Mutating a minibinder against a chemoreceptor zinc-binding domain

The target is a chemoreceptor zinc-binding domain-containing protein from Pseudomonadota.

Target sequence: MKEVLQKAITTHSHWKYNLQQAIKTGKSPTTVDEVKNAHRCELGKWLDSAAGKALPGYAEINKIHQDFHEEAADILKLALAGKQSEAQIRMQLGSYFGQLTAKLVNKLSDLETSDKV

Starting binder sequence: GNPYAAPAGESPAERERRLEALFDELSAMEKDAKILLRQGKGDKKKLKKLLKEIEELMEKVKEREEVGDEAKRAFEELLELMQ

Predicted structure:
């Protein structure tokens, strides 16, 4: 469980970098549809499992994770369409994407560091 | 602009929500910086300095100080160091 959570935190933290590269270059190794699909990433596969569904706060984490992938996909769509300024605004501190990222990463971190022995 | 700068006419409840959201983003930024340090990626001295700055900003937000401009600069620096 801790290994999955730590990987998920790292992976979803890296989406900021991946989207910045897409905005900068107008290109991405992944498609908008692939990014939009929250079930394809390792966290999504784990949340679909019995272990993931047993998490405290599963419903909230799963919803935030879906919303994260949807917003990331929308930002990627703007970047690939050459709308770099619009995509950059949606990536800034305090944006919806920024707040979704913070909620997701902080909830996963709280679960990872929970000491309820 | 800067969504975490204090807007004109802000109510106390609006201010509290803005500071809570800012704290959450600073907390996520702290985790980002710690991940980069653990991975040995980027300029270690700059990352350690930035991590300390983020932690100081988090304490100032707990004290309900206005740090929106500092947080924006820290966010931009973190993005540069993530490359």
């Amino acid at each position: 469980m801790k290994e999955v959570l730590q990987k998920a935190i790292t992976t979803h933290s890296h989406w900021k970098y991946n989207l910045q590269q897409a905005i900068k270059t107008g290109k991405s190794p992944t498609t908008v549809d692939e990014v939009k699909n929250a079930h394809r990433c390792e966290l999504g596969k784990w949340l679909d499992s019995a272990a993931g569904k047993a998490l405290p706060g599963y419903a909230e984490i799963n919803k935030i994770h879906q919303d994260f992938h949807e917003e990331a996909a929308d930002i990627l769509k703007l970047a690939l369409a050459g709308k770099q300024s619009e995509a950059q605004i949606r990536m800034q501190l305090g944006s919806y994407f920024g707040q979704l990222t913070a909620k997701l990463v902080n909830k996963l971190s709280d679960l990872e560091t929970s000491d309820k022995v | 602009g800067n969504p975490y700068a204090a807007p004109a006419g802000e109510s106390p409840a609006e201010r509290e929500r803005r500071l809570e959201a800012l704290f959450d983003e600073l907390s996520a930024m702290e985790k980002d910086a710690k991940i980069l340090l653990r991975q040995g990626k980027g300029d270690k001295k700059k990352l350690k300095k930035l991590l300390k700055e983020i932690e100081e900003l988090m304490e100032k937000v707990k004290e309900r100080e206005e740090v929106g401009d500092e947080a924006k600069r820290a966010f931009e620096e973190l993005l540069e160091l993530m490359q």

All structures and binding effects described here, however plausible, are computed rather than measured.

The first step, F75Y in the binder's third helix, leaves predicted binding essentially unchanged. Like phenylalanine, tyrosine rests against target Gln92 and Leu93, and it adds a hydrogen bond to the backbone of Met91. That bond may only repay the cost of taking a hydroxyl out of water. The starting design is kept.

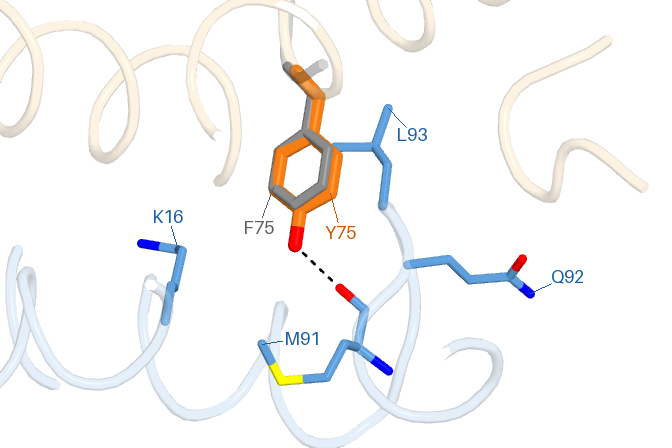
F75Y beside target Lys16, Met91, Gln92 and Leu93, with the old side chain gray, the new one orange and target residues blue. Throughout, dashed lines are the polar contacts of just the one model drawn; only those that persist from model to model count as bonds in the text.

P3G+Y4S, in the binder's N-terminal loop, also makes little difference to computed binding and is not retained. Both positions lose their hold on the target's Leu93–Gly94 loop, and other contacts with target Val105 and Thr10 lapse. New contacts may compensate: binder Ala21 and Glu25 reach target Gln99, and Glu25 also meets target Ala102.

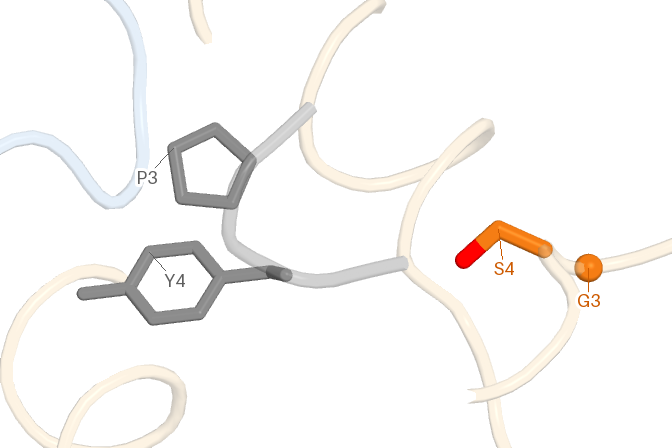
P3G+Y4S, with the old binder laid onto the new pose and no target residue close enough to draw.

With D32F in the first helix, predicted binding is again about the same. Aspartate's hydrogen bond to target Ser13 and salt bridge with Lys16 give way to ring contacts with Thr10 and Ser13. Added packing seems to balance the lost polar interactions, and the binder keeps Asp32.

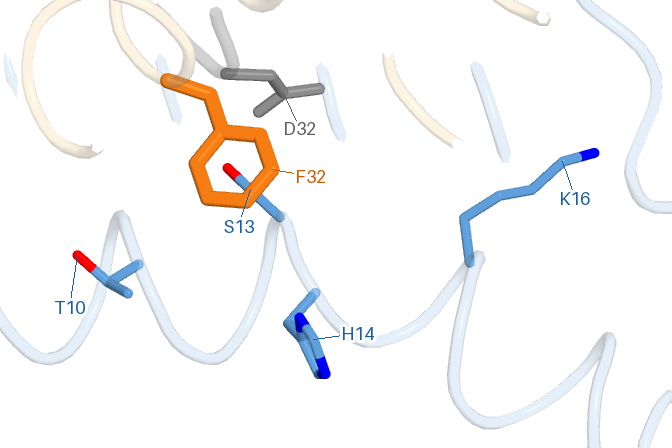
D32F with target Thr10, Ser13, His14 and Lys16.

E25N+M82F, spanning the first and third helices, is predicted to destabilize the complex greatly. Binder Glu25 originally lies against target Leu93 and Gly98 and hydrogen-bonds to the Gly94 backbone, while binder Met82 only grazes the target. The mutant cannot be placed reliably. Asparagine may be too short to replace glutamate, but neither mutation is tested alone.

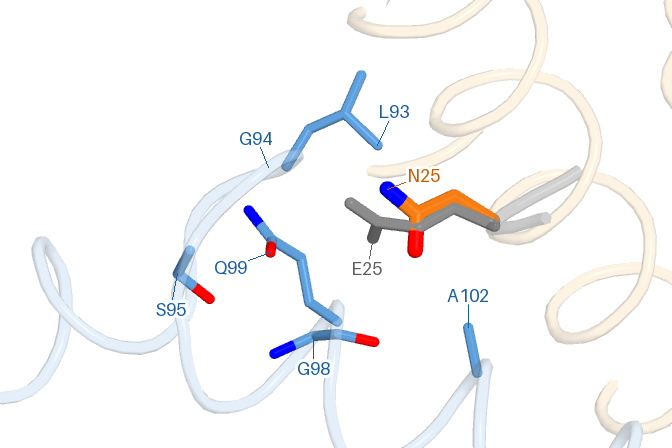
E25N with target Leu93, Gly94, Gly98 and their neighbours.

Computed binding goes down sharply with K31T+D32N in the first helix. Threonine still touches target Val105 but lacks lysine's contact with Ser109 and hydrogen bond to Asn106. Asparagine keeps the bond to target Ser13 but, being neutral, forms no salt bridge with Lys16. These losses may be costly in combination.

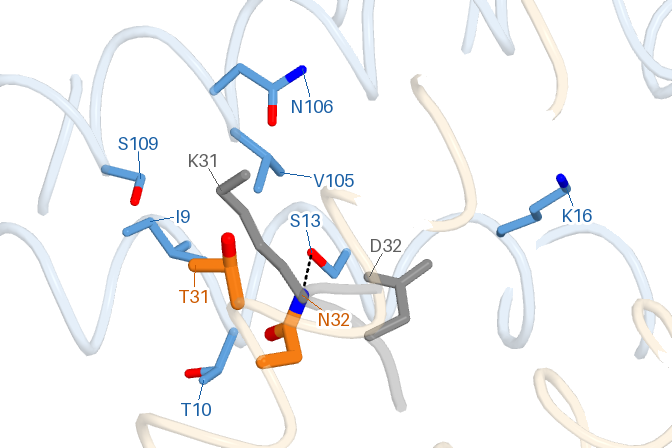
K31T+D32N with target residues including Ser13, Lys16, Val105 and Asn106.

The Q83Y variant, altered at the binder's C-terminus, is predicted to bind worse. Tyrosine settles against target Tyr17, which glutamine scarcely reaches, so the contacts do not explain the decline.

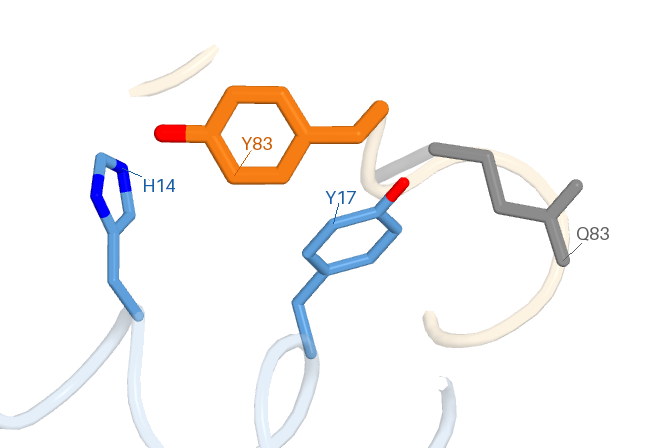
Q83Y with target His14 and Tyr17.

A71G, in the third helix, greatly reduces predicted binding. Both residues make only marginal contact with target Leu93. A likelier cause lies within the binder, since flexible glycine tends to weaken helices.

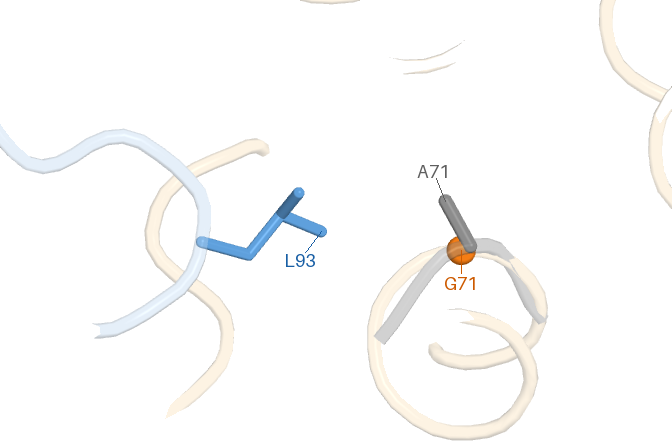
A71G with target Leu93.

S27T+I35L, both in the first helix, is predicted to destabilize the complex. Threonine engages target Asn106 more fully than serine, and leucine takes over isoleucine's contact with target Thr10. No lost contact accounts for the result.

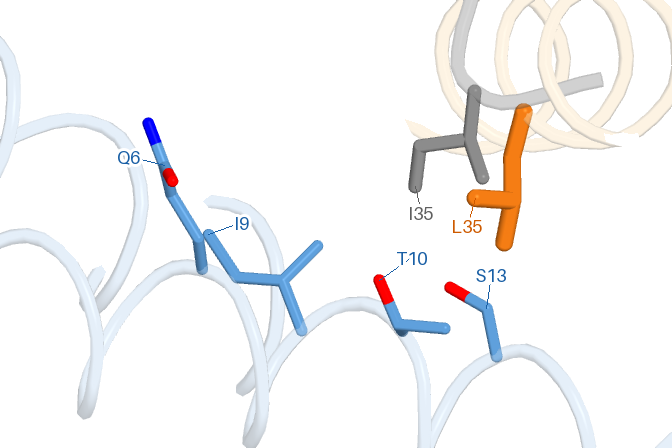
I35L with target Gln6, Ile9, Thr10 and Ser13.

With Y4H+K31I, in the N-terminal loop and first helix, predicted binding is improved. Histidine preserves the contacts with target Leu93 and Gly94, while binder Pro3 gains one with target Gln92. Isoleucine gives up lysine's interactions with target Asn106 and Ser109 but stays against Val105, a suitable hydrophobic partner. This step cannot apportion the gain, and both mutations are carried forward in the best design so far.

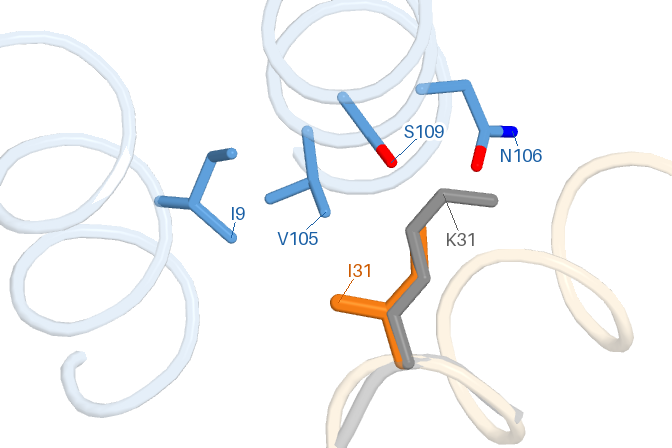
K31I with target Ile9, Val105, Asn106 and Ser109.

On this new background, L22A in the first helix sends computed binding steeply down. Leucine's faint contact with target Leu93 disappears, as do those of binder His4 with target Gly94 and binder Leu79 with target Lys16. Such scattered losses suggest that Leu22 helps position other parts of the binder.

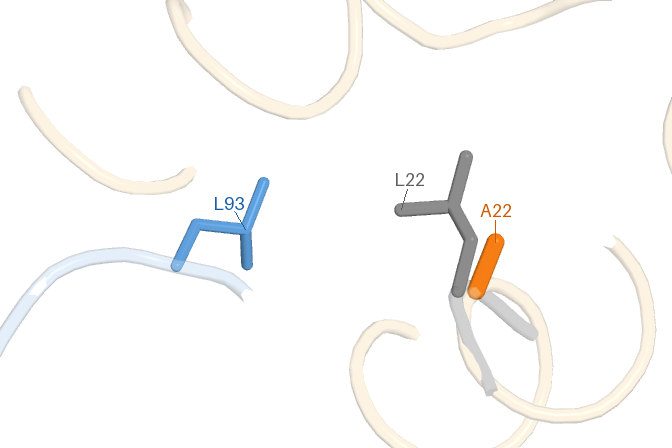
L22A with target Leu93.

The first-helix mutant E25Y is predicted to bind far worse. It has no dependable bound arrangement to compare with glutamate's fit against target Leu93, Gly94 and Gly98. A bulky ring may be hard to accommodate so near the target backbone. Together with the earlier asparagine variant, this suggests a need for glutamate's particular reach and hydrogen bonding.

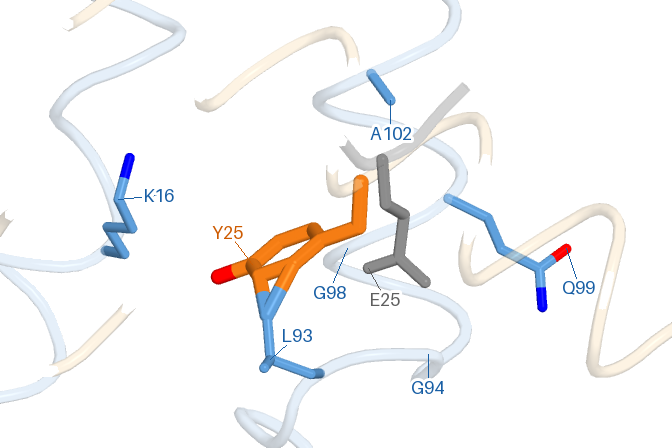
E25Y with target residues including Leu93, Gly94, Gly98 and Ala102.

Predicted binding is reduced by L22F. The ring makes fuller contact with target Leu93 than leucine does, and some packing is gained elsewhere, but binder His4 loses target Gly94. The extra bulk may disturb the binder's loop.

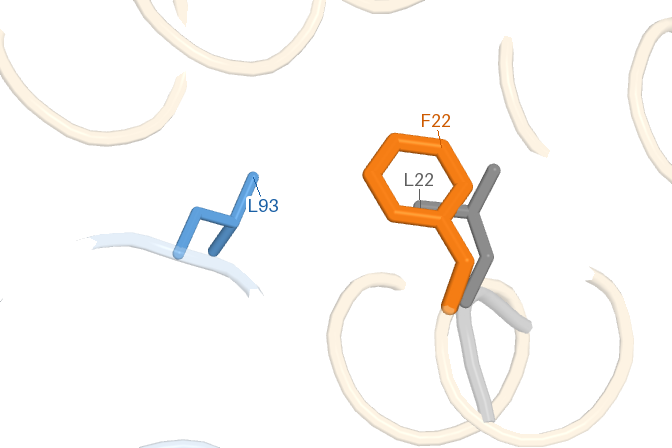
L22F with target Leu93.

L22I likewise lowers computed binding. Isoleucine matches leucine in size but branches nearer the backbone, and it loses the light touch on target Leu93. Since smaller, larger and differently branched replacements all fare worse, leucine's shape appears to matter.

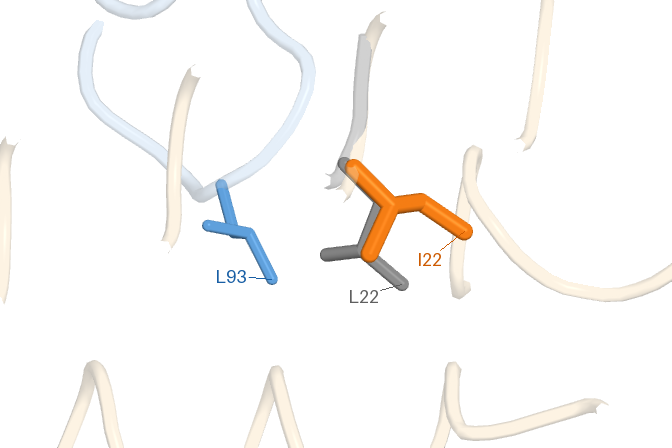
L22I with target Leu93.

M29I+L79G, in the first and third helices, is predicted to destabilize the complex severely. Binder position 29 remains at the fringe of target Leu93. Binder Leu79 lies against target Lys16, whereas glycine merely brushes Gln20. Lost packing and a looser helix are plausible causes, although M29I may contribute.

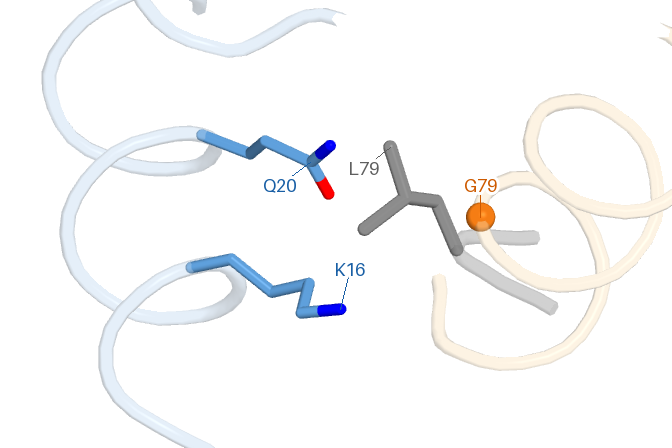
L79G with target Lys16 and Gln20.

With H4F in the N-terminal loop, the binder is predicted to bind worse. Phenylalanine covers target Leu93 and Gly94 as histidine does, but binder Pro3 loses target Gln92. Histidine's smaller, polar ring may seat the loop better.

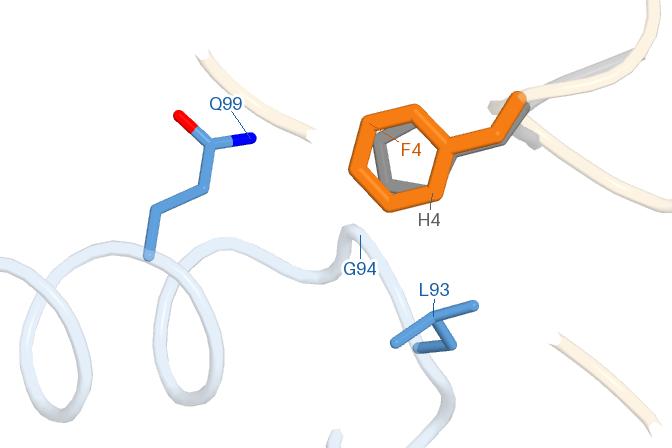
H4F with target Leu93, Gly94 and Gln99.

For L22F+I31Q, both in the first helix, computed binding falls far below that of the best design so far. The modelled complex is too uncertain to assign new contacts. Polar glutamine may suit target Val105 less well than isoleucine, adding to the penalty already seen for L22F alone.

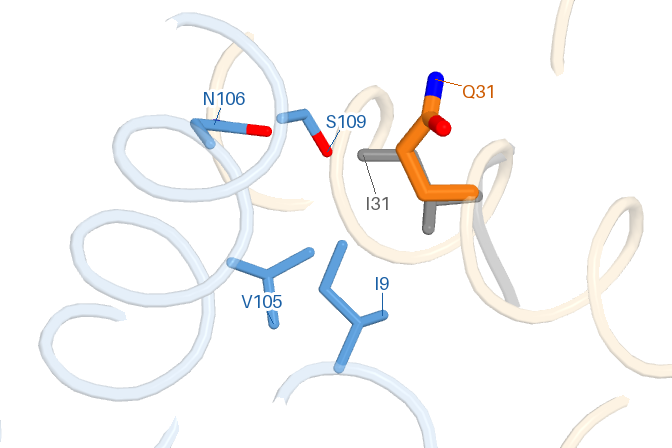
I31Q with target Ile9, Val105, Asn106 and Ser109.

Q39L, in the first helix, is predicted to stabilize the complex greatly. Leucine, like glutamine, only skims target Thr10, and the contact changes occur elsewhere. Binder Ala28 gains target Val105, while binder Asp32 trades its hydrogen bond to target Ser13 for one to Tyr17, still touching Ser13. Leucine favors helices and may steady or subtly reseat this one. The mutation joins Y4H+K31I in the best design so far.

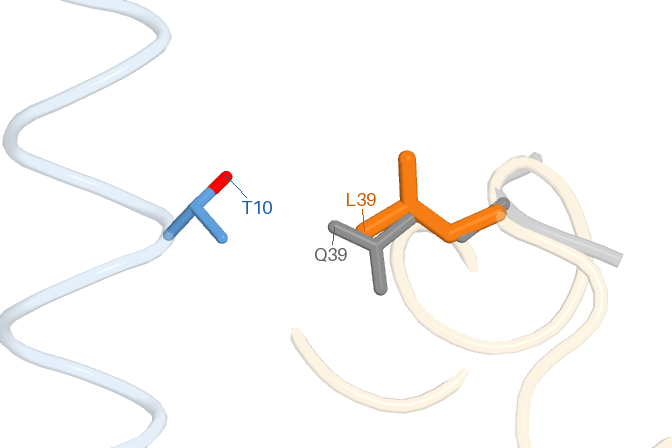
Q39L with target Thr10.

Computed binding goes down with L36R, a turn earlier in that helix. Leucine's packing against target His14 and Tyr17 is replaced by a hydrogen bond to His14. Although binder Ile31 gains contacts, binder Asp32 loses its salt bridge with target Lys16 and its interactions with Tyr17. The long, positive side chain may disrupt this polar network.

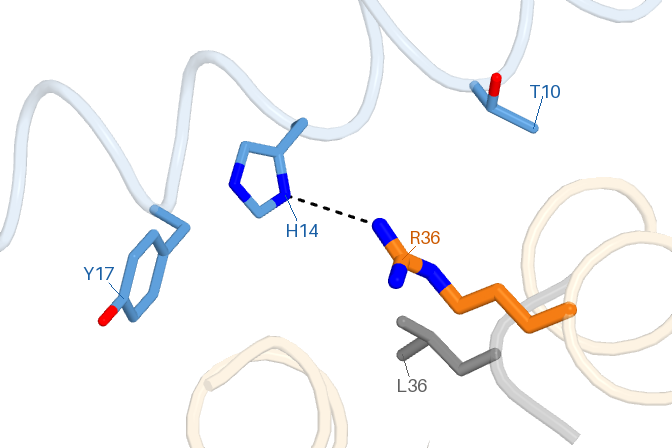
L36R with target Thr10, His14 and Tyr17.

H4Y restores the starting loop residue, and predicted binding is greatly reduced. Either ring contacts target Leu93 and Gly94, yet binder Ala28 loses target Val105, binder Leu36 loses target Tyr17, and binder Asp32 again hydrogen-bonds to target Ser13. The loop thus seems to influence how the first helix sits. This reversal isolates a benefit of histidine on the present background, and His4 stays.

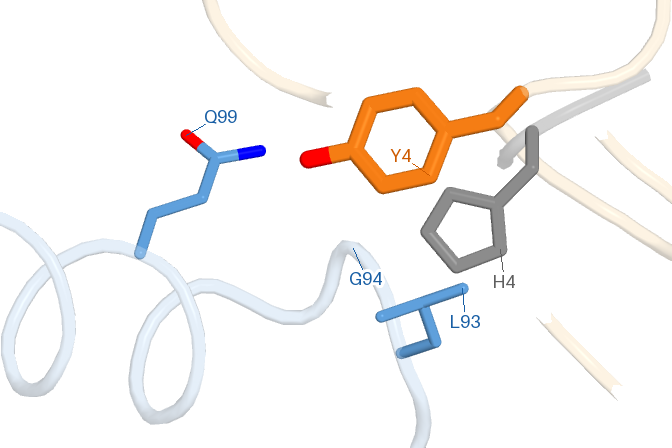
H4Y with target Leu93, Gly94 and Gln99.

The best design overall carries Y4H+K31I+Q39L and is predicted to bind far better than the starting design, with a confidently modelled interface.

Final binder sequence: GNPHAAPAGESPAERERRLEALFDELSAMEIDAKILLRLGKGDKKKLKKLLKEIEELMEKVKEREEVGDEAKRAFEELLELMQ

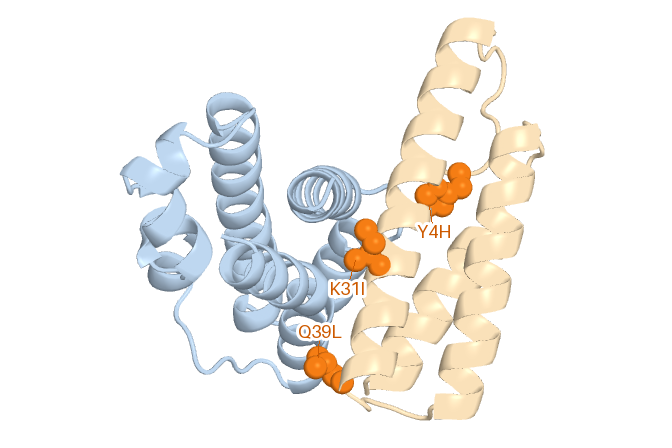
The final complex, with the target pale blue, the binder pale orange and the Y4H+K31I+Q39L side chains as orange spheres.

The predictions favor a binder whose first helix carries most of the interface. They prefer glutamate at position 25, against target Leu93, Gly94 and Gly98. Nonpolar Ala28, Ile31, Ile35 and Leu36 of the binder cover the target's helical surface around Ala102, Val105, Ile9, Thr10, His14 and Tyr17. Amid them, binder Asp32 bonds to target His14, Lys16 and Tyr17, although phenylalanine is tolerated there in the starting design. Histidine is the preferred ring at binder position 4, beside the target loop, and hydrophobic Phe75, Leu79 and Met82 on the third helix complete the interface.

The predictions also favor leucine at binder positions 22 and 39, despite little direct contact with the target. They argue against glycine in the third helix, arginine at position 36 and replacing Glu25 or Leu22, and they do not reliably reward an added contact or hydrogen bond for its own sake.